# Fitting a nanobody to an anti-sigma factor antagonist

The starting design is a 120-residue nanobody that sits against two helices and the adjoining loops of its target, an anti-sigma factor antagonist from Amycolatopsis. All structures and binding outcomes here are computed rather than measured.

Target: MLERRGESGPRLRVRTGRPVPAVVVVHVDGEIDAMTSPELEAVVREAAAALPEVLVLDVHDVRFCGASGVGVLLRARDLVAAAGGTLRLAGAPAAVRRPLEVLGLAGEFETCTRAVVTLPAPRRPVEYDVWDAGFR

Starting design: QVQLVETGGGLVQAGGSLRLSCAASGNTFTILIAGWFRQAPGKQRELVAAIFGNGDTFYADSVKGRFTISRDNTKGSVYLQMNSLKPEDTAVYYCAARVRFPDGSIPKYWGRGTQVTVSS

Backbone model:
């Protein structure tokens, strides 16, 4: 694994949006490791507390997810489930899929297509497809 | 069916305290998560605090250290202790919860709200 020094900007950026009342989308950009995991967990806890039916964790722009990052994803799933909602991963790249596969966890997450939605982002909105789960 | 009823709102001087209560009544159920939201005139409703079934809590930055959420599972009640109140805390406060019924359904309920007014 090659991780370049001198990265420009923060190692993790997290944005939250609520395209419809039943859905919270958390967009994750960057690297999920032991140093960035607490920030992601805090955002997920806030998103779950807003009582969505579904929390979409959009990981399309995740460039690295270590073992601690997989742990965060599992805890996020469990927290959302404990709140009566469902966590879904959207847009999982190889950086996310491969650690899950190596750890035997590939089937542990529900997935969805990206919802079509505008979210506050540093410079541009992120589009998400509305998933077809039967939430109300 | 569950009804959520908020009590404890009112008028209070800045620096004062109030305790909001949210009583949940109805058929047998388990509270999965409960929380308090608030809405000031002309603003969007915002999450203030929440308590999960496992005891984890969340607080908005604007209330951390001043507000404490708690629950009493035997009474089906949720509380918000609000200390060091500021005029910007003025809002209608709503209780909300997601509950599990024995049939496995997990509906969400909202209370009608209680007014909190903090005068300077």
């Amino acid at each position: 694994m090659l991780e370049r020094r001198g990265e420009s900007g923060p190692r993790l950026r997290v944005r939250t949006g609520r395209p419809v009342p039943a859905v919270v989308v958390v967009h994750v950009d960057g690297e999920i490791d032991a140093m960035t995991s607490p920030e992601l967990e805090a955002v997920v806890r806030e998103a779950a507390a807003a009582l969505p039916e579904v929390l979409v964790l959009d990981v399309h722009d995740v460039r690295f997810c270590g073992a601690s990052g997989v742990g965060v994803l599992l805890r996020a799933r469990d927290l959302v489930a404990a709140a009566g909602g469902t966590l879904r991963l959207a847009g999982a790249p190889a950086a996310v899929r491969r650690p899950l596969e190596v750890l035997g966890l590939a089937g542990e997450f529900e997935t969805c297509t990206r919802a079509v939605v505008t979210l506050p982002a540093p410079r541009r909105p992120v589009e998400y497809d509305v998933w077809d789960a039967g939430f109300r | 069916q569950v009804q959520l009823v908020e009590t404890g709102g009112g008028l209070v001087q800045a620096g004062g305290s109030l305790r909001l209560s949210c009583a949940a009544s109805g058929n047998t159920f388990t509270i999965l998560i409960a929380g308090w939201f608030r809405q000031a005139p002309g603003k969007q409703r915002e999450l203030v605090a929440a308590i999960f079934g496992n005891g984890d809590t969340f607080y908005a930055d604007s209330v951390k250290g001043r507000f404490t959420i708690s629950r009493d599972n035997t009474k089906g009640s949720v509380y918000l202790q609000m200390n060091s109140l500021k005029p910007e805390d003025t809002a209608v406060y709503y209780c909300a919860a997601r509950v599990r019924f024995p049939d496995g359904s997990i509906p969400k309920y909202w209370g009608r709200g209680t007014q909190v007014t903090v005068s300077s």

Numbering is sequential along each chain and follows no antibody scheme. The binder's L32 and I33 (CDR1), F37 and L47 (framework), and A50, F52 and F58 (CDR2) cover a mostly nonpolar patch around target A49, L51, L79 and A83. In CDR3, the binder's R98, I106 and K108 meet the target loops around L51 and G84.

Substitutions are always in the binder. Each design is built from, and compared with, the best so far, called the parent sequence.

## The helical face and its edges

Problem: L32 rests on target A83, and F58 on target R45, E46 and A49. How do L32F and F58S change binding?

Solution: They sharply erode predicted binding, and no reliable pose emerges. Serine probably leaves the helix uncovered, while phenylalanine may fit poorly against target A83.

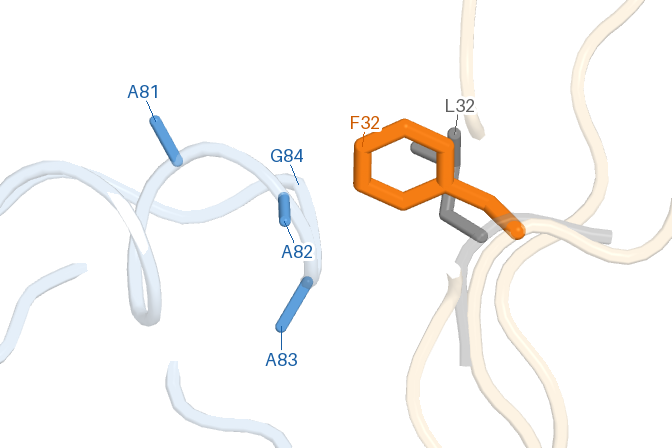
L32F overlaid on the parent's pose, with the old side chain gray, the new one orange and target A81 to G84 blue. Throughout, dashed lines are the polar contacts of just the one model drawn; a bond that most other predictions lack is treated as absent in the text.

Problem: F52 touches target R45, A48, A49, L79 and A83, and F58 shares target R45 and A49 with it. Can a design with F52H and F58W out-bind the parent sequence?

Solution: No, it is predicted to fall far short, and its placement is uncertain. Histidine may be too polar for this patch, or tryptophan too bulky.

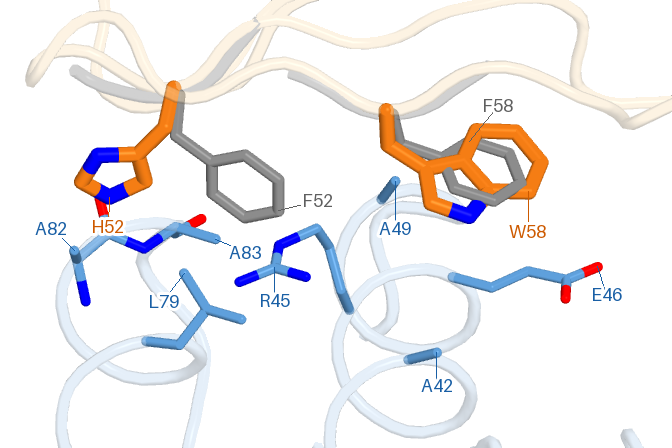
F52H and F58W overlaid on the parent's pose, near target R45, E46, A49 and L79.

Problem: L32 and F52 both contact target A83. What are L32I and F52R likely to do to binding?

Solution: Likely diminish it greatly. The model finds no convincing arrangement, perhaps because arginine brings a charge onto alanines and leucine that cannot compensate for it.

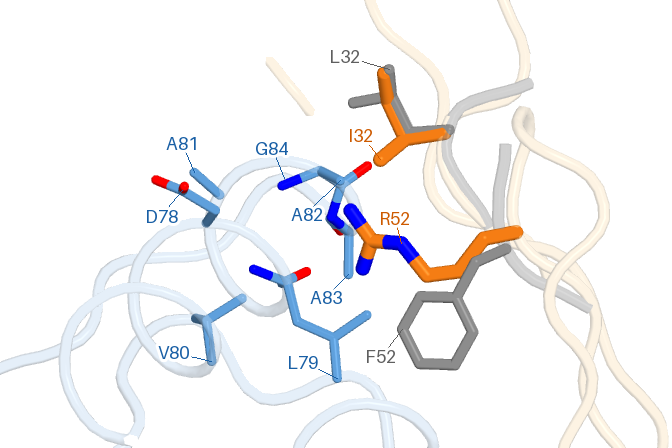
F52R and L32I overlaid on the parent's pose, beside target D78 to G84.

Problem: L32 lies against target A83, while T57 in CDR2 only grazes target R45. How do L32Q and T57V affect binding?

Solution: Predicted binding erodes severely, with no dependable pose. Polar glutamine may suit the target's alanine poorly, though the loss of threonine's hydroxyl could also matter.

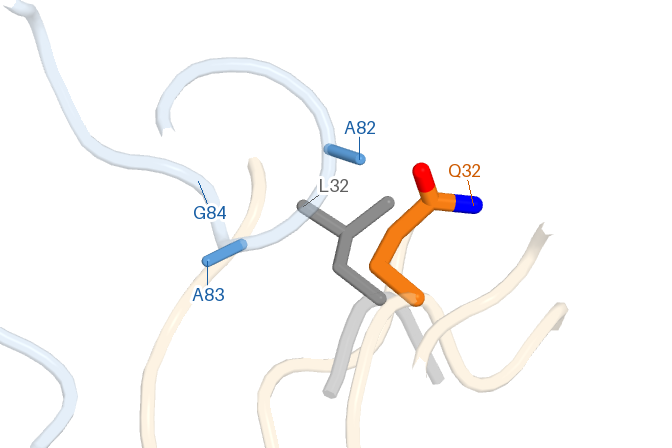
L32Q beside target A82, A83 and G84.

Problem: F58 lies along target R45, E46 and A49, while K108 touches target L51 and hydrogen-bonds to its backbone. Can a design with F58Y and K108L out-bind the parent sequence?

Solution: Yes, it is predicted to, and both substitutions carry forward. Y58 still covers target E46 and A49 and adds a hydrogen bond to E46, whereas L108 only brushes target L51. Adding a hydroxyl while keeping the ring plausibly explains the gain, although neither substitution is tested alone.

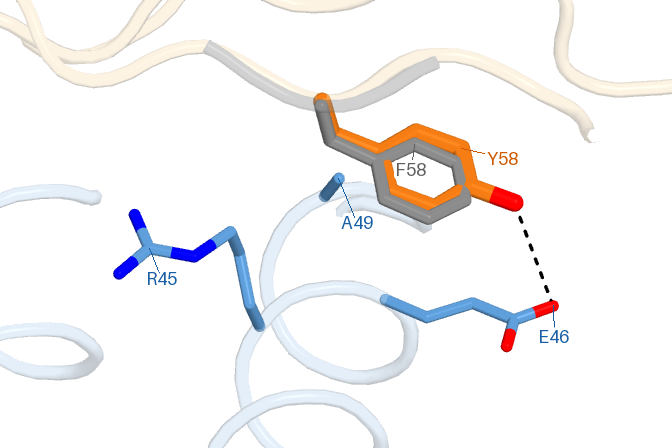
F58Y with target R45, E46 and A49.

Problem: F52 now spans target A48, A49, L79 and A83, and T57 skims target R45. What are F52N and T57I likely to do to binding?

Solution: Likely weaken it greatly. The binder cannot be placed with confidence. Small, polar asparagine probably cannot bridge the two helices as phenylalanine does.

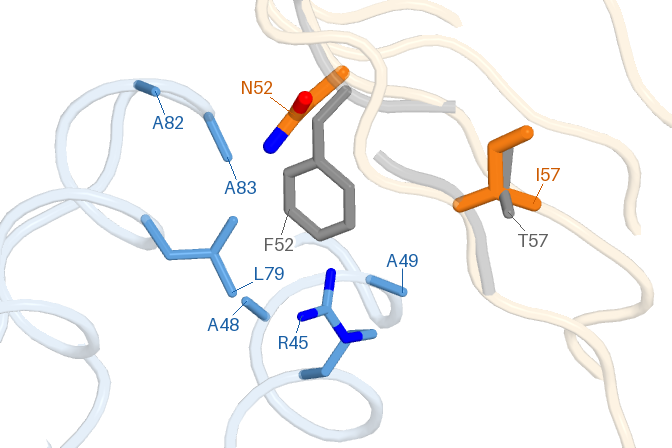
F52N and T57I overlaid on the parent's pose, near target R45, A49, L79 and A83.

Problem: L32 meets target A83, and F52 reaches across both helices. How do L32M and F52T change binding?

Solution: They erode modelled binding heavily and leave the pose unresolved. Threonine may be too short to replace the ring, and methionine's separate effect is unknown.

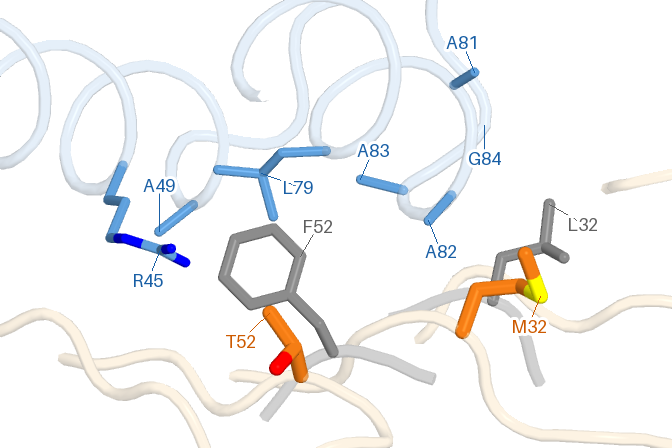
F52T and L32M near target A49, L79 and A83.

Problem: D56 in CDR2 forms a salt bridge with target R45, while P107 in CDR3 makes no lasting target contact. Can a design with D56L and P107S out-bind the parent sequence?

Solution: Yes, in the prediction it can, and it becomes the parent sequence. L56 lies against target R45 and L79, S107 makes no lasting contact either, and binder R98 gains packing against target L51. Wider nonpolar coverage may outweigh the lost salt bridge, though replacing proline could also help CDR3 settle.

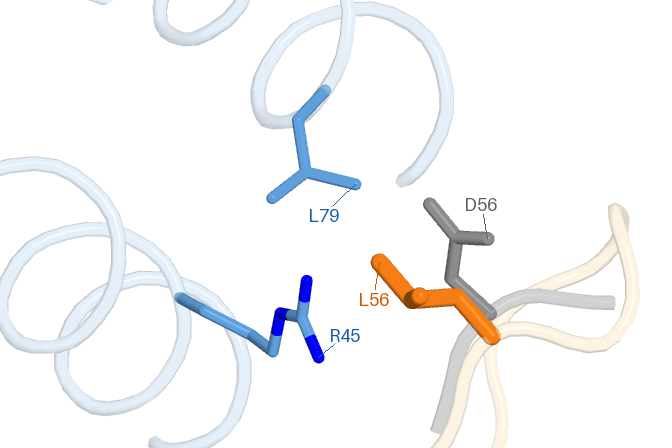
D56L with target R45 and L79.

Problem: L32 contacts target A83, and T57 hardly reaches target R45. What are L32V and T57I likely to do to binding?

Solution: Likely diminish it greatly. Yet V32 still meets target A83 and I57 still grazes target R45, so the contacts do not explain the loss.

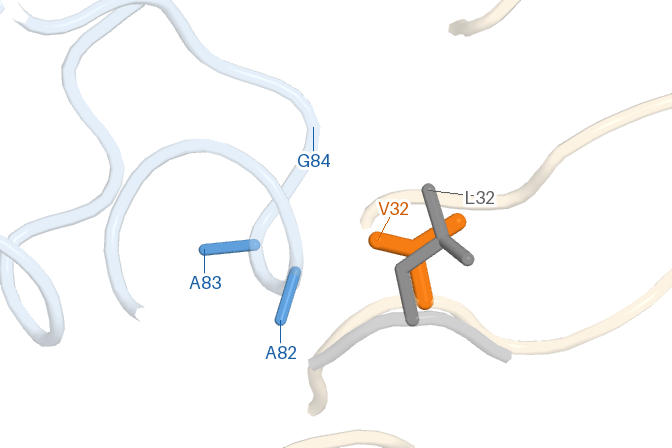
L32V beside target A82, A83 and G84.

## The helix ends and adjoining loops

Problem: R98 hydrogen-bonds to the backbone of target L51 and P52 and rests against target L51 and G84. L32 touches target A83. How do L32I and R98I alter binding?

Solution: Predicted binding drops steeply, and no trustworthy pose remains. Isoleucine's side chain cannot donate hydrogen bonds, so the hold on the target loop is probably lost.

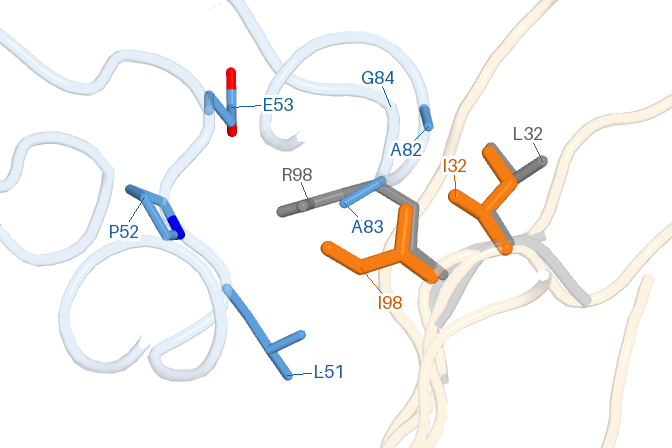
R98I and L32I overlaid on the parent's pose, near target L51, P52, A83 and G84.

Problem: With R98 on that same loop and L32 on target A83, can a design with L32I and R98M out-bind the parent sequence?

Solution: No, it is expected to fall far short, again without a clear pose. Methionine offers length but lacks arginine's hydrogen-bond donors. That may be the cause, but this design and the previous one also share L32I.

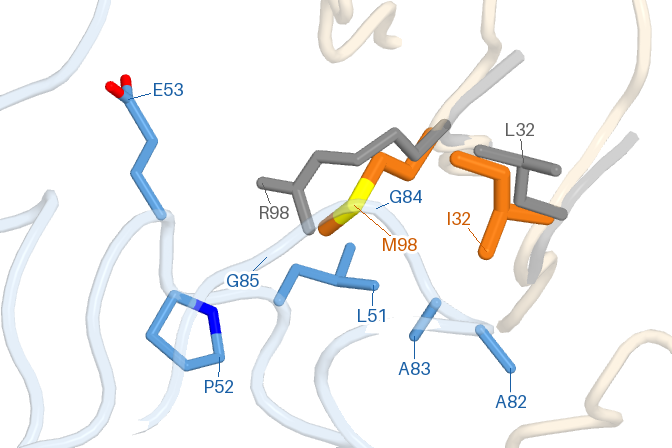
R98M and L32I overlaid on the parent's pose, near target L51 to E53 and A82 to G85.

Problem: L32 sits on target A83, and L108 brushes target L51. What are L32G and L108T likely to do to binding?

Solution: Likely reduce it sharply. G32 loses target A83 and only grazes A82, while T108 keeps the faint contact with target L51. Glycine probably removes useful packing and may loosen CDR1.

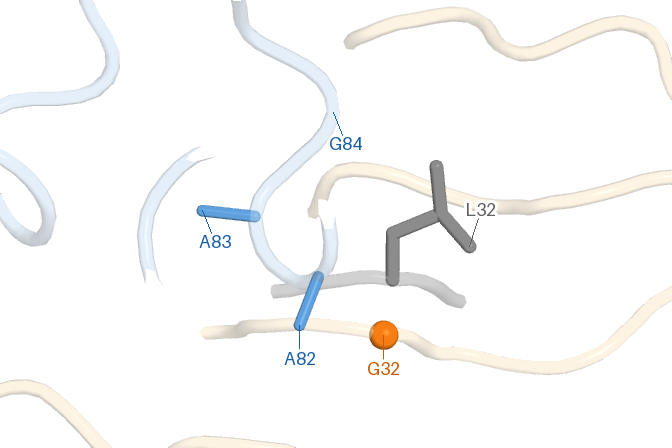
L32G beside target A82, A83 and G84.

Problem: L32 covers target A83, and L56 covers target R45 and L79. How do L32H and L56Y change binding?

Solution: They greatly erode computed binding. H32 contacts target A83 and G84 and hydrogen-bonds to the backbone of A82, while Y56 keeps target L79 but loses R45. The new bond apparently cannot offset a poorer fit at one or both positions.

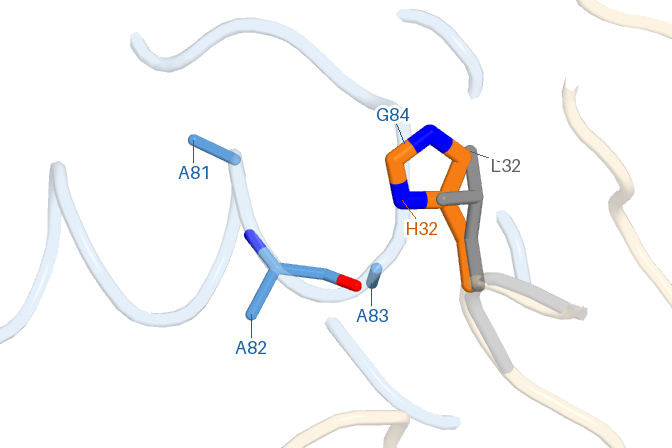
L32H beside target A81 to G84, with the parent overlaid on the new pose.

Problem: F52 touches target A48, A49, L79 and A83, and R98 bonds to the backbone of target L51 and P52. Can a design with F52M and R98K out-bind the parent sequence?

Solution: No, the prediction puts it far behind. M52 touches target L79, A82 and A83 but leaves the other helix. K98 keeps arginine's packing and bonds to the backbone of target P52 and G84, but no longer L51. Either loss could matter, even though nonpolar character and charge are preserved.

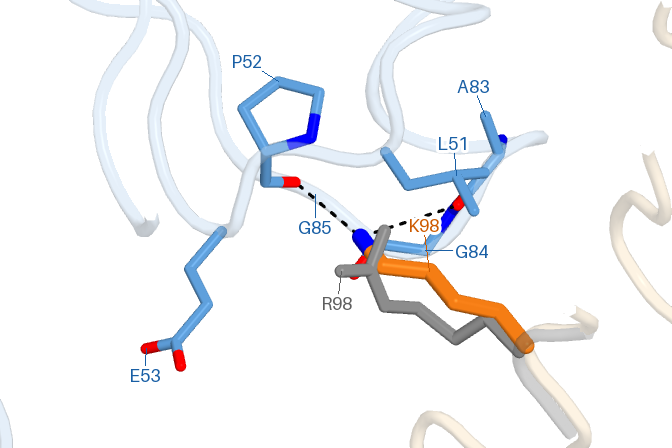
R98K with target L51 to E53 and A83 to G85.

Problem: R98 contacts target L51, P52 and G84, while L108 skims target L51. What are R98N and L108K likely to do to binding?

Solution: Likely diminish it. N98 bonds only to the backbone of target A83. K108 regains its packing and backbone bond at target L51 but lies near the like charge of target R18. Asparagine seems too short to span both loops, and lysine may partly compensate.

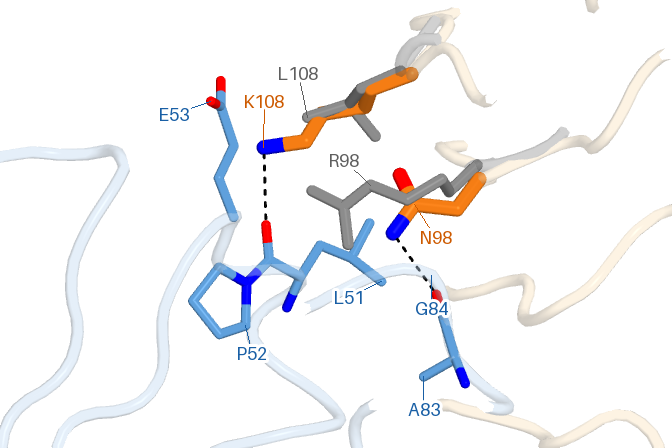
R98N and L108K near target L51, P52, A83 and G84.

## The aromatic positions of CDR2

Problem: Y58 covers target E46 and A49 and hydrogen-bonds to E46, while A96 in CDR3 grazes target L51. How do Y58H and A96D affect binding?

Solution: They erode predicted binding. H58 touches target R45, E46 and A49 without the hydrogen bond, and D96 still only grazes target L51. Binder I33 gains contact with target A49, while binder R98 loses its packing against target L51. The missing bond, or a charge placed near leucine, may be responsible.

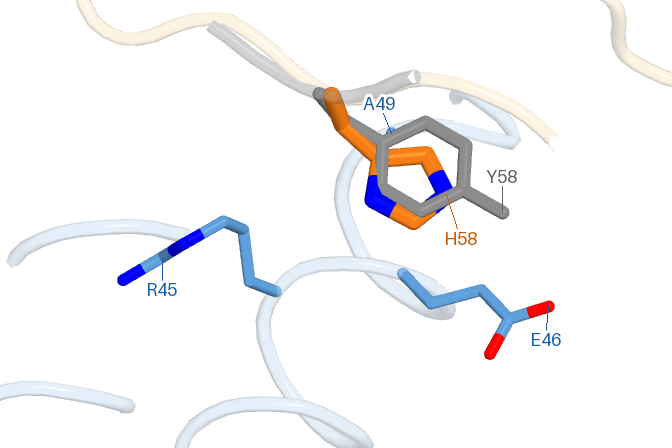
Y58H with target R45, E46 and A49.

Problem: Y58 bonds to target E46, and L108 lightly touches target L51. Can a design with Y58K and L108Y out-bind the parent sequence?

Solution: No, it is predicted to fall far short, with no reliable placement. Lysine could in principle pair with glutamate but probably cannot replace the ring's flat surface. Tyrosine's bulk at 108 may also interfere.

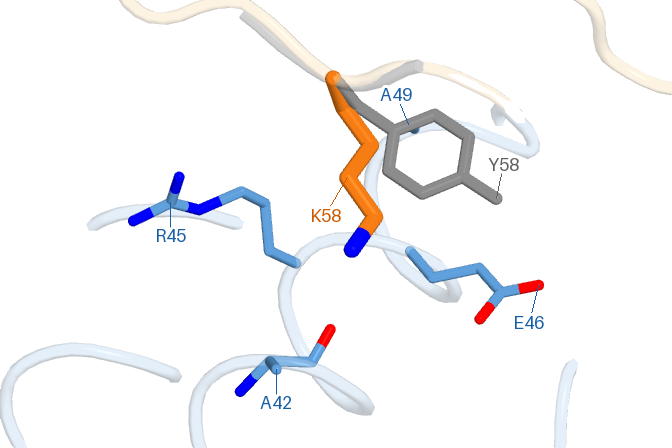
Y58K overlaid on the parent's pose, near target A42, R45, E46 and A49.

Problem: L32 rests on target A83, and F52 bridges target A49 and L79. What are L32Y and F52V likely to do to binding?

Solution: Likely diminish it greatly, and the pose is uncertain. Valine probably lacks the reach needed at 52, and a ring at 32 does not appear to make up for it.

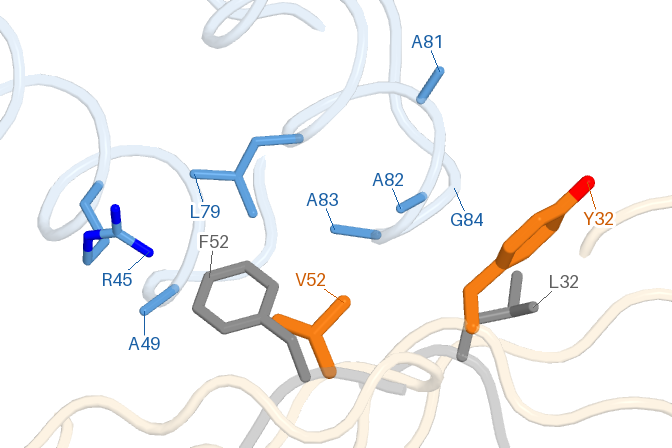
F52V and L32Y near target A49, L79 and A83.

## The whole interface

The best design carries F58Y, K108L, D56L and P107S. It is predicted to bind far better than the starting design, and its interface is modelled with confidence.

Final design: QVQLVETGGGLVQAGGSLRLSCAASGNTFTILIAGWFRQAPGKQRELVAAIFGNGLTYYADSVKGRFTISRDNTKGSVYLQMNSLKPEDTAVYYCAARVRFPDGSISLYWGRGTQVTVSS

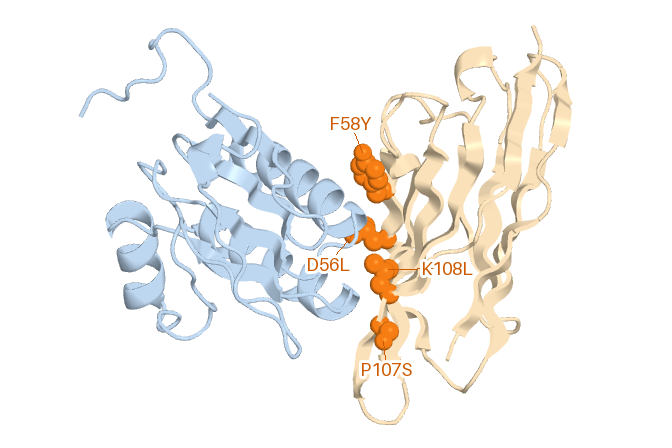
The final complex, with the target pale blue, the binder pale orange and the side chains changed from the start as orange spheres.

The predictions favor a nonpolar surface over the target's alanine-rich helices, with phenylalanine at binder position 52 spanning both, leucine at 56 reaching target R45 and L79, and leucine at 32 on target A83. Binder I33, F37, L47, A50 and I106 supply further packing but are never varied. At the edges, the predictions favor hydrogen-bond donors that also pack: tyrosine at 58 for target E46, and arginine at 98 for the backbone of target L51 and P52. Binder positions 107 and 108 make little direct contact.

The predictions disfavor replacing L32, F52 or R98, even with similar side chains, and putting serine, histidine, lysine or tryptophan at 58. Because every design changes two positions at once, each of these preferences remains an inference.